An aspartate exposed on a short helix is the most distinctive residue of the site examined here, on the DUF1805 domain-containing protein of an Elusimicrobiota bacterium. Around it lie a leucine, a tyrosine from another helix, and a strand bearing an arginine. The binder is a nanobody of 113 residues, numbered sequentially along its chain rather than by an antibody convention. All structures and changes in binding come from a computational model that assesses predicted interfaces, and none is measured.

The target sequence is: MKTREIIVGDKKALGVEIDLPGAPLILARGGQGFVMCGFLDLHTAEKVNAAAAVVRGVQSVDDLLAKPVVGVTAAALALGVKPGMTGYDALEILA

The starting design is: DVQLVESGGGLVQPGGSLRLSCAASESIFKGAHMAWYRQGPGEQRELVAVIDSGGSTYYADSVKGRFTISRDNAKNMVYLLMSNLRPEDTAVYYCNRIGNEPWGQGTQVTVSS

In the starting model, the aspartate, D62, meets H33 of the binder's CDR1 and R97 and I98 of its CDR3. The binder's G99 and E101 lie along the target strand at I7, while its framework residues Y37 and L47 rest against the target's Y88. Each mutant is made from the best design so far and compared with it.

The first mutant changes R to F at position 97, and is predicted to bind far worse. The original CDR3 arginine forms a salt bridge with the target's D62, despite lying near the like charge of the target's R4. With phenylalanine, the model cannot place the binder reliably. Removing the positive charge should relieve any repulsion from R4, so the result suggests that the salt bridge matters more.

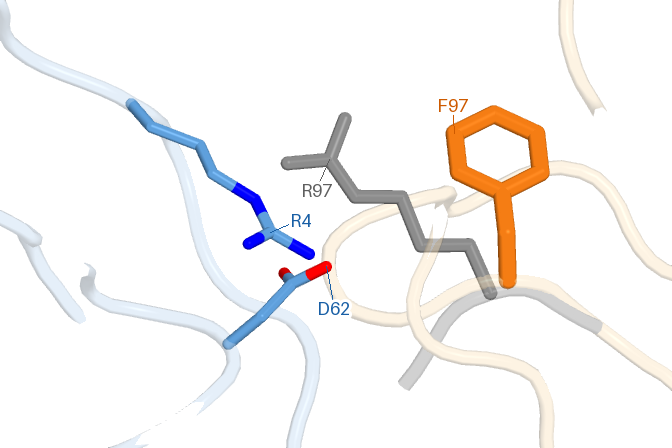
R to F at position 97 is laid onto the earlier pose beside R4 and D62, with the old side chain in gray, the new one in orange and target residues in blue. These views use one predicted model apiece and draw its polar contacts as dashes; the discussion ignores those that don't recur across predictions.

With I to S at position 98, the modelled interface deteriorates sharply. This CDR3 isoleucine makes a backbone hydrogen bond to the target's R4 and nestles among its D62, L65, A66 and Y88. The serine mutant has no dependable docked structure. Serine keeps the backbone groups, but is probably too small and polar to cover this largely nonpolar patch.

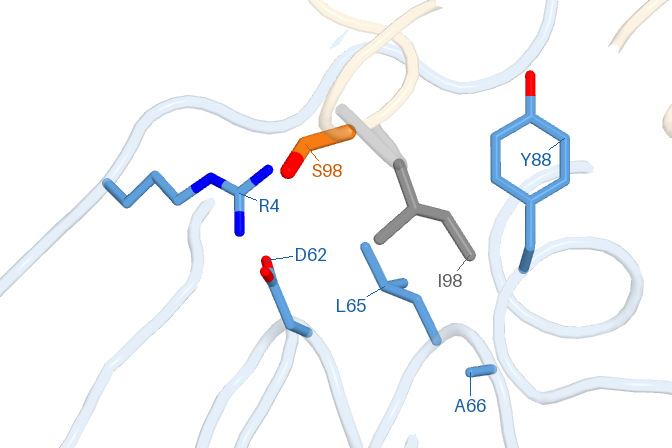
I to S at position 98 is laid onto the earlier pose among the target's R4, D62, L65, A66 and Y88.

Changing Y to E at position 58 is computed to be favorable. The tyrosine, in CDR2, only grazes the target's A66. Glutamate brushes both A66 and P68, and the binder's V50 now settles against A66. Losing the bulky ring may let this face of the nanobody sit closer, though such light contacts do not fully explain the gain. This mutant becomes the best design so far, and E58 is carried forward.

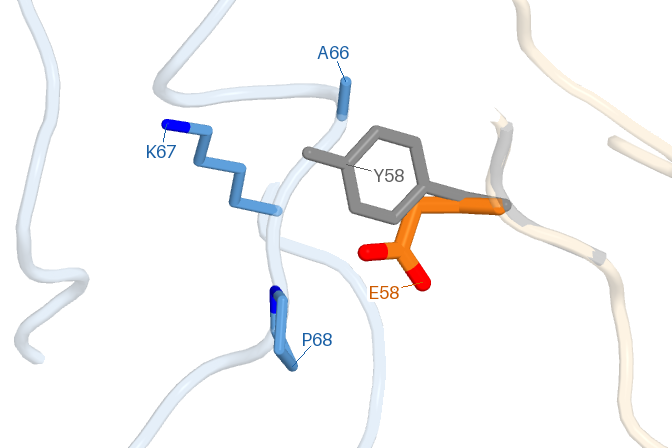
Y to E at position 58 is shown with the target's A66, K67 and P68.

On this background, R to L at position 97 is predicted to be very harmful. The arginine here lies against the target's R4 as well as pairing with its D62, whereas the leucine mutant cannot be docked with confidence. Leucine can mimic the hydrocarbon stem of arginine, but offers nothing to a carboxylate, which probably accounts for the loss.

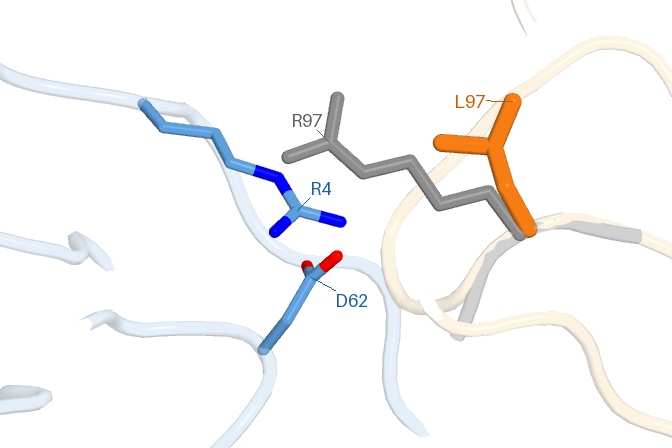
R to L at position 97 is laid onto the earlier pose near the target's R4 and D62.

A mutant with G to D at position 99 is predicted to bind much worse. The CDR3 glycine forms a hydrogen bond with the target's I7, backbone to backbone, which brings the chains close together. No trustworthy arrangement emerges with aspartate. A side chain may crowd this approach, and a charged one would be costly to bury beside the target's nonpolar residues.

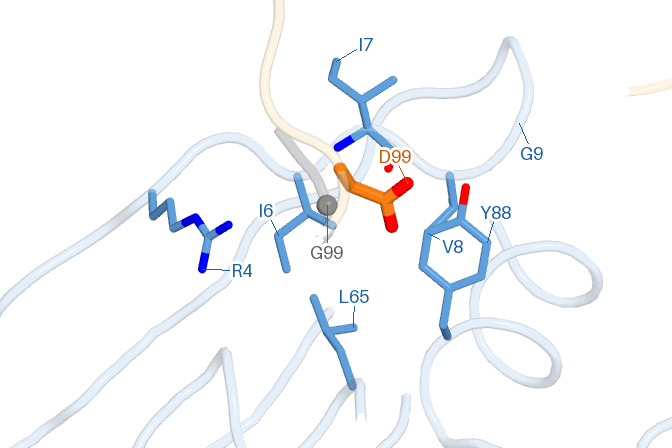
G to D at position 99 is laid onto the earlier pose near the target's R4, I6 to G9, L65 and Y88.

Substituting R to W at position 97 is computed to be highly unfavorable. Arginine's salt bridge with the target's D62 is no longer possible, and the binder's placement becomes uncertain. An indole can donate a hydrogen bond and could in principle stack on the target's R4, but neither ability appears to replace the charge pair.

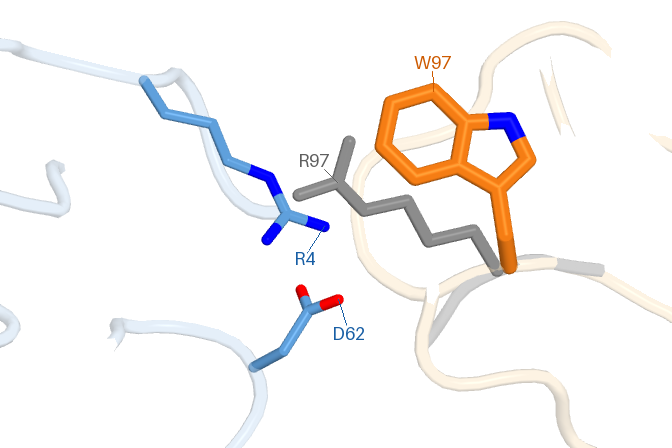
R to W at position 97 is laid onto the earlier pose beside the target's R4 and D62.

The mutation G to N at position 99 is predicted to weaken binding greatly. Where glycine holds the loop against the backbone of the target's I7, asparagine leaves the complex without a well-defined structure. Since asparagine is a neutral counterpart of aspartate, charge alone is unlikely to explain the earlier result. Limited room, or a need for glycine's backbone freedom, fits both.

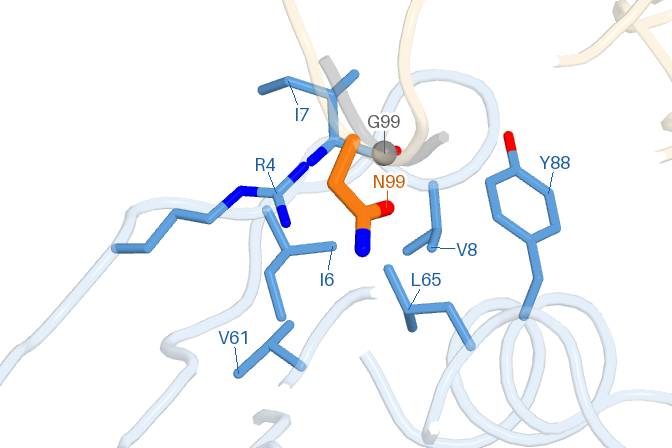
G to N at position 99 is laid onto the earlier pose near the target's R4, I6 to V8, V61, L65 and Y88.

When the change is I to T at position 98, the modelled interface again deteriorates severely, and no reliable complex is found. Threonine branches at the same carbon as isoleucine, but is shorter and carries a hydroxyl. Branching alone therefore seems insufficient, and isoleucine's fuller nonpolar surface is probably needed against the target's L65 and Y88.

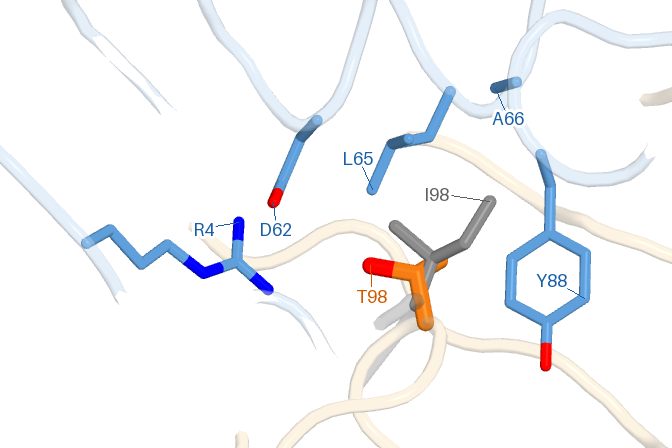
I to T at position 98 is laid onto the earlier pose among the target's R4, D62, L65, A66 and Y88.

In CDR1, H to K at position 33 is predicted to be very harmful. The histidine makes a backbone hydrogen bond to the target's D62, touches both D62 and D63, and forms a hydrogen bond with D63. Lysine might seem well matched to these acidic residues, yet the model is unsure how the mutant docks. Its long side chain may not fit, or its charge may be unwelcome near the binder's R97 and the target's K67.

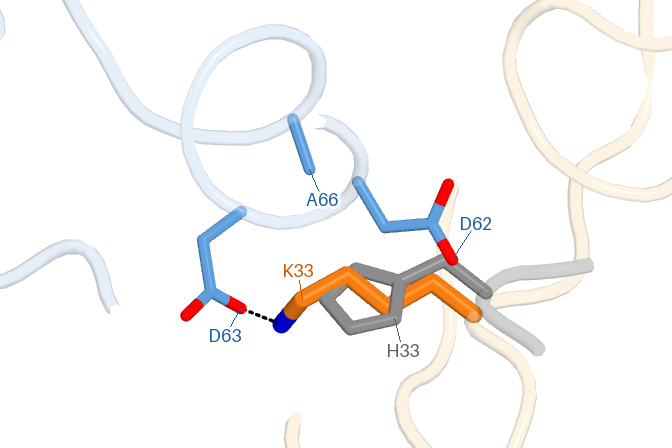
H to K at position 33 is shown with the target's D62, D63 and A66.

The mutation R to F at position 97, now made in the design carrying E58, is computed to be strongly unfavorable. As before, a neutral ring replaces the salt bridge partner of the target's D62, and no dependable structure results. The gain in CDR2 evidently does not compensate for this loss in CDR3.

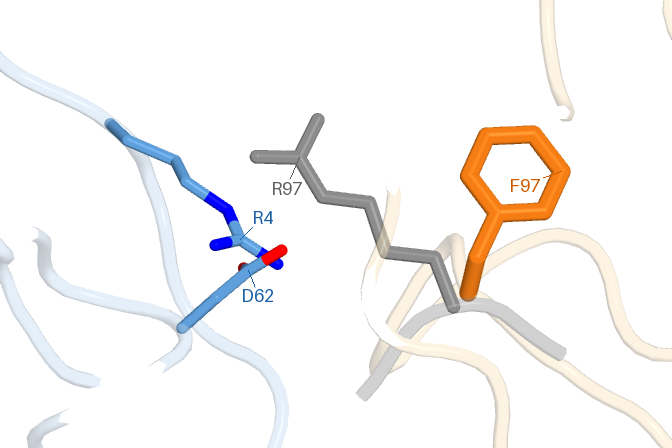
R to F at position 97 is laid onto the pose of the E58 design beside the target's R4 and D62.

With G to T at position 99, the nanobody is predicted to bind far worse. Glycine's backbone pairing with the target's I7 gives way to an uncertain placement. Threonine branches immediately next to the main chain, so it both takes up space and restricts the loop, and either effect could disturb the pairing.

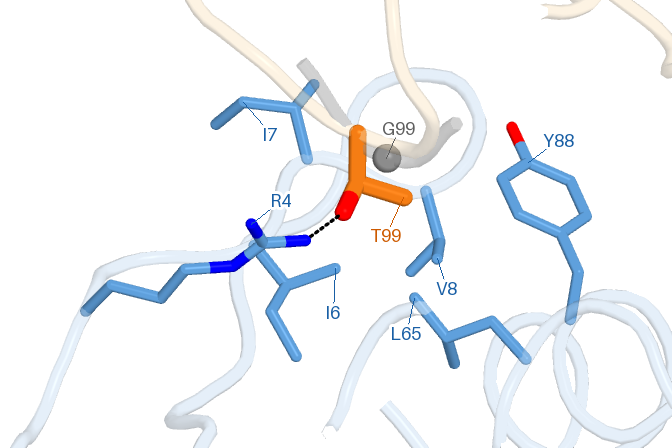
G to T at position 99 is shown with the target's R4, I6 to V8, L65 and Y88.

Replacing the arginine by way of R to S at position 97 is predicted to weaken binding drastically, and the model cannot settle on a complex. Serine is small and polar, so the earlier losses here are unlikely to reflect only bulk or hydrophobicity. What all these replacements lack is a positive charge that reaches the target's D62.

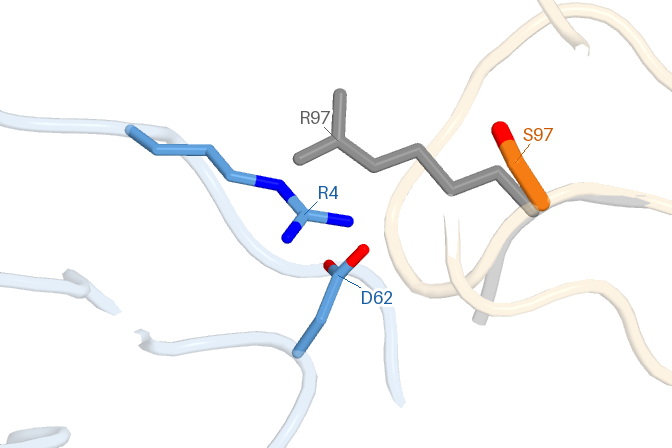
R to S at position 97 is laid onto the earlier pose near the target's R4 and D62.

The mutation I to W at position 98 is computed to be very unfavorable. Isoleucine fits among the target's D62, L65, A66 and Y88, whereas the tryptophan mutant has no convincing docked form. More hydrophobic surface is apparently not enough, perhaps because the rigid indole is too large for the space.

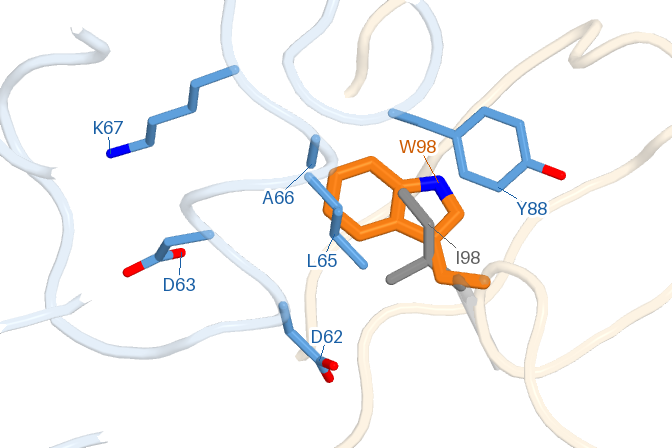
I to W at position 98 is laid onto the earlier pose among the target's D62, D63, L65, A66, K67 and Y88.

After H to P at position 33, the modelled interface deteriorates greatly, and the binder can no longer be positioned reliably. Proline removes the imidazole that meets the target's D63, but it also lacks a backbone NH and constrains the chain. It would therefore be expected to disrupt the backbone hydrogen bond to the target's D62.

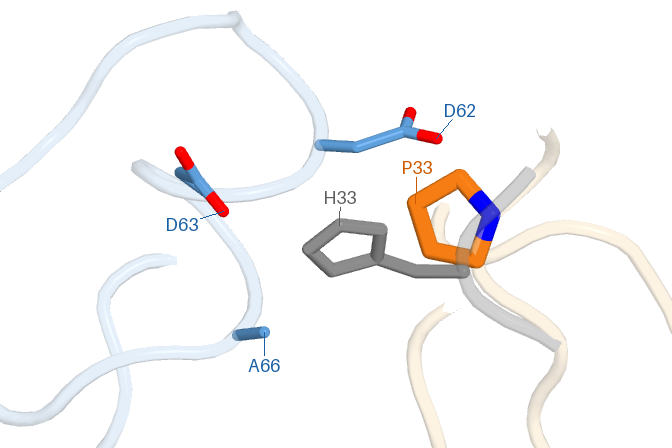
H to P at position 33 is laid onto the earlier pose beside the target's D62, D63 and A66.

With H to A at position 33, the modelled interface improves greatly. Alanine keeps the backbone hydrogen bond and close contact with the target's D62, while giving up histidine's contacts with D63. Elsewhere, the binder's D52 gains a salt bridge with the target's K67, its E58 comes to rest on P68 and T86, and its I98 loses contact with A66.

A small side chain seems to let CDR2 move in against the target. Read alongside lysine and proline, this suggests that position 33 contributes mainly through its backbone and benefits from little bulk. The mutant becomes the best design so far, carrying A33 and E58 forward.

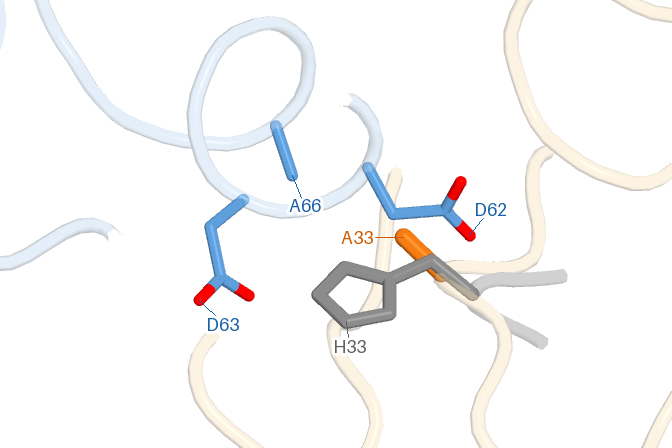
H to A at position 33 is shown with the target's D62, D63 and A66.

Next door, A to G at position 32 is predicted to bind worse. Both residues make only glancing contact with the target's D62. The binder's N100 gains a hydrogen bond to the target's R4, but its R97 no longer lies against R4, and its I98 loses contact with D62. The alanine may act indirectly, steadying CDR1 and the neighboring CDR3 in a way that flexible glycine cannot.

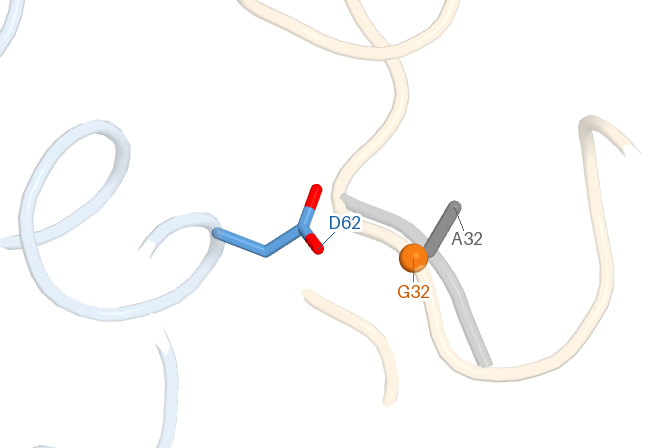
A to G at position 32 is shown beside the target's D62.

The mutation R to K at position 97 is computed to be unfavorable, though the drop is less severe than those seen with neutral residues. Lysine remains near the like charge of the target's R4, but loses arginine's salt bridge with D62 and its close contact with both residues. A positive charge seems to help preserve the docking, while arginine's longer reach and broad guanidinium group are probably needed to engage D62.

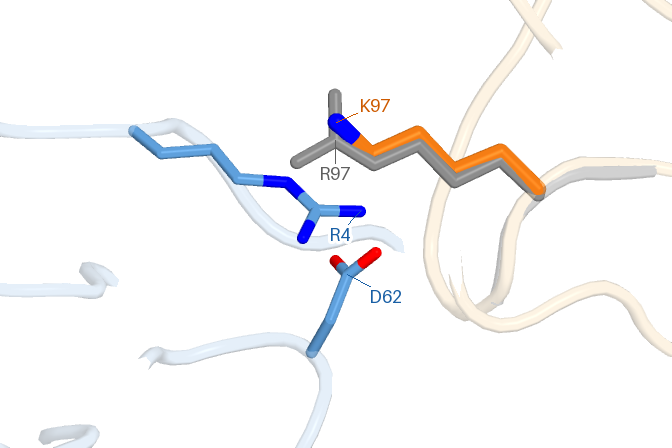
R to K at position 97 is shown with the target's R4 and D62.

Changing G to S at position 99 is predicted to weaken binding greatly. Serine makes a backbone hydrogen bond to the target's R4, bonds through its side chain to the backbone of I7, and touches Y88. The binder's I98 also regains contact with the target's A66. However, the direct pairing of the backbones at I7 is gone, and the binder's R97 loses its close contact with R4. Even a small side chain appears to displace the loop, and the new contacts do not make up for it.

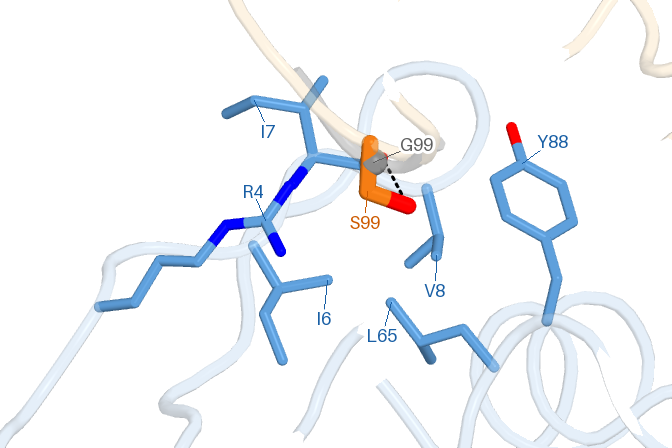
G to S at position 99 is shown with the target's R4, I6 to V8, L65 and Y88.

The mutation I to L at position 98 is predicted to be very harmful. Isoleucine sits against the target's D62, L65 and Y88, while its isomer yields no reliable complex. Because the two are so alike in size and hydrophobicity, the loss probably reflects shape: moving the branch may spoil the fit or alter the loop that bonds to the target's R4.

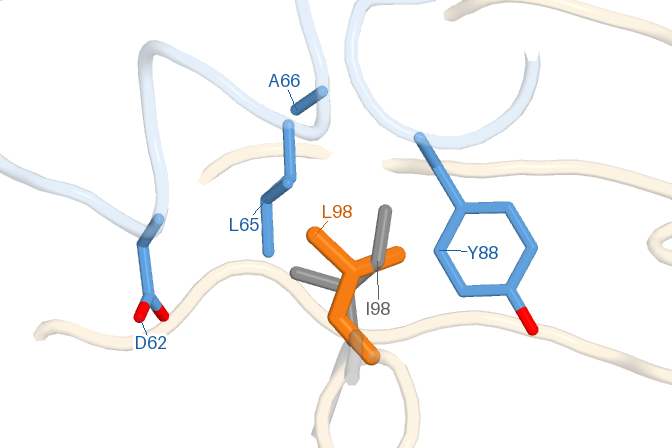
I to L at position 98 is laid onto the earlier pose among the target's D62, L65, A66 and Y88.

The best design overall combines Y to E at position 58 with H to A at position 33. It is predicted to bind far better than the starting design, and its interface is modelled with confidence.

Its sequence is: DVQLVESGGGLVQPGGSLRLSCAASESIFKGAAMAWYRQGPGEQRELVAVIDSGGSTEYADSVKGRFTISRDNAKNMVYLLMSNLRPEDTAVYYCNRIGNEPWGQGTQVTVSS

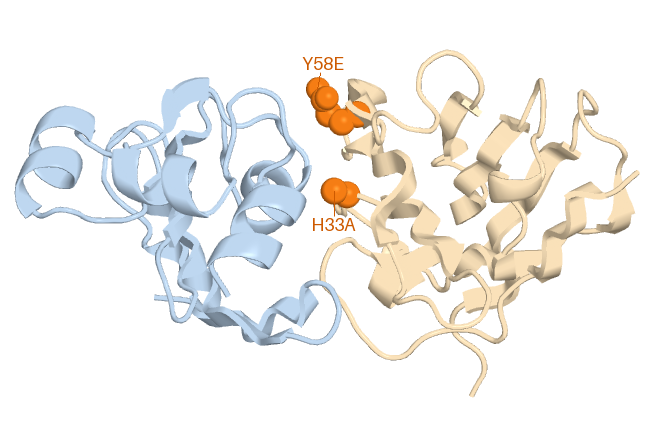
The whole final complex is shown with the target in pale blue, the binder in pale orange and the side chains that differ from the start as orange spheres.

Against this target, the predictions favor a binder that surrounds D62 and holds CDR3 close to the neighboring strand. They favor arginine at position 97 for the salt bridge with D62, isoleucine at 98 to fit against L65 and Y88, and glycine at 99 for backbone pairing with I7. In CDR1, they favor alanine at 33, which keeps the backbone hydrogen bond to D62 with little bulk, and alanine over glycine at 32.

In CDR2, the preferred model has glutamate at 58 against the target's P68 and T86, D52 paired with its K67, and V50 on its A66. The binder's Y37 and L47 cover the target's Y88, its Q44 bonds to D10, and its E101 rests on I7. Of these outer positions, only 58 is tested by mutation. The predictions argue against lysine or proline at 33 and against replacing R97, I98 or G99, even with their closest chemical relatives.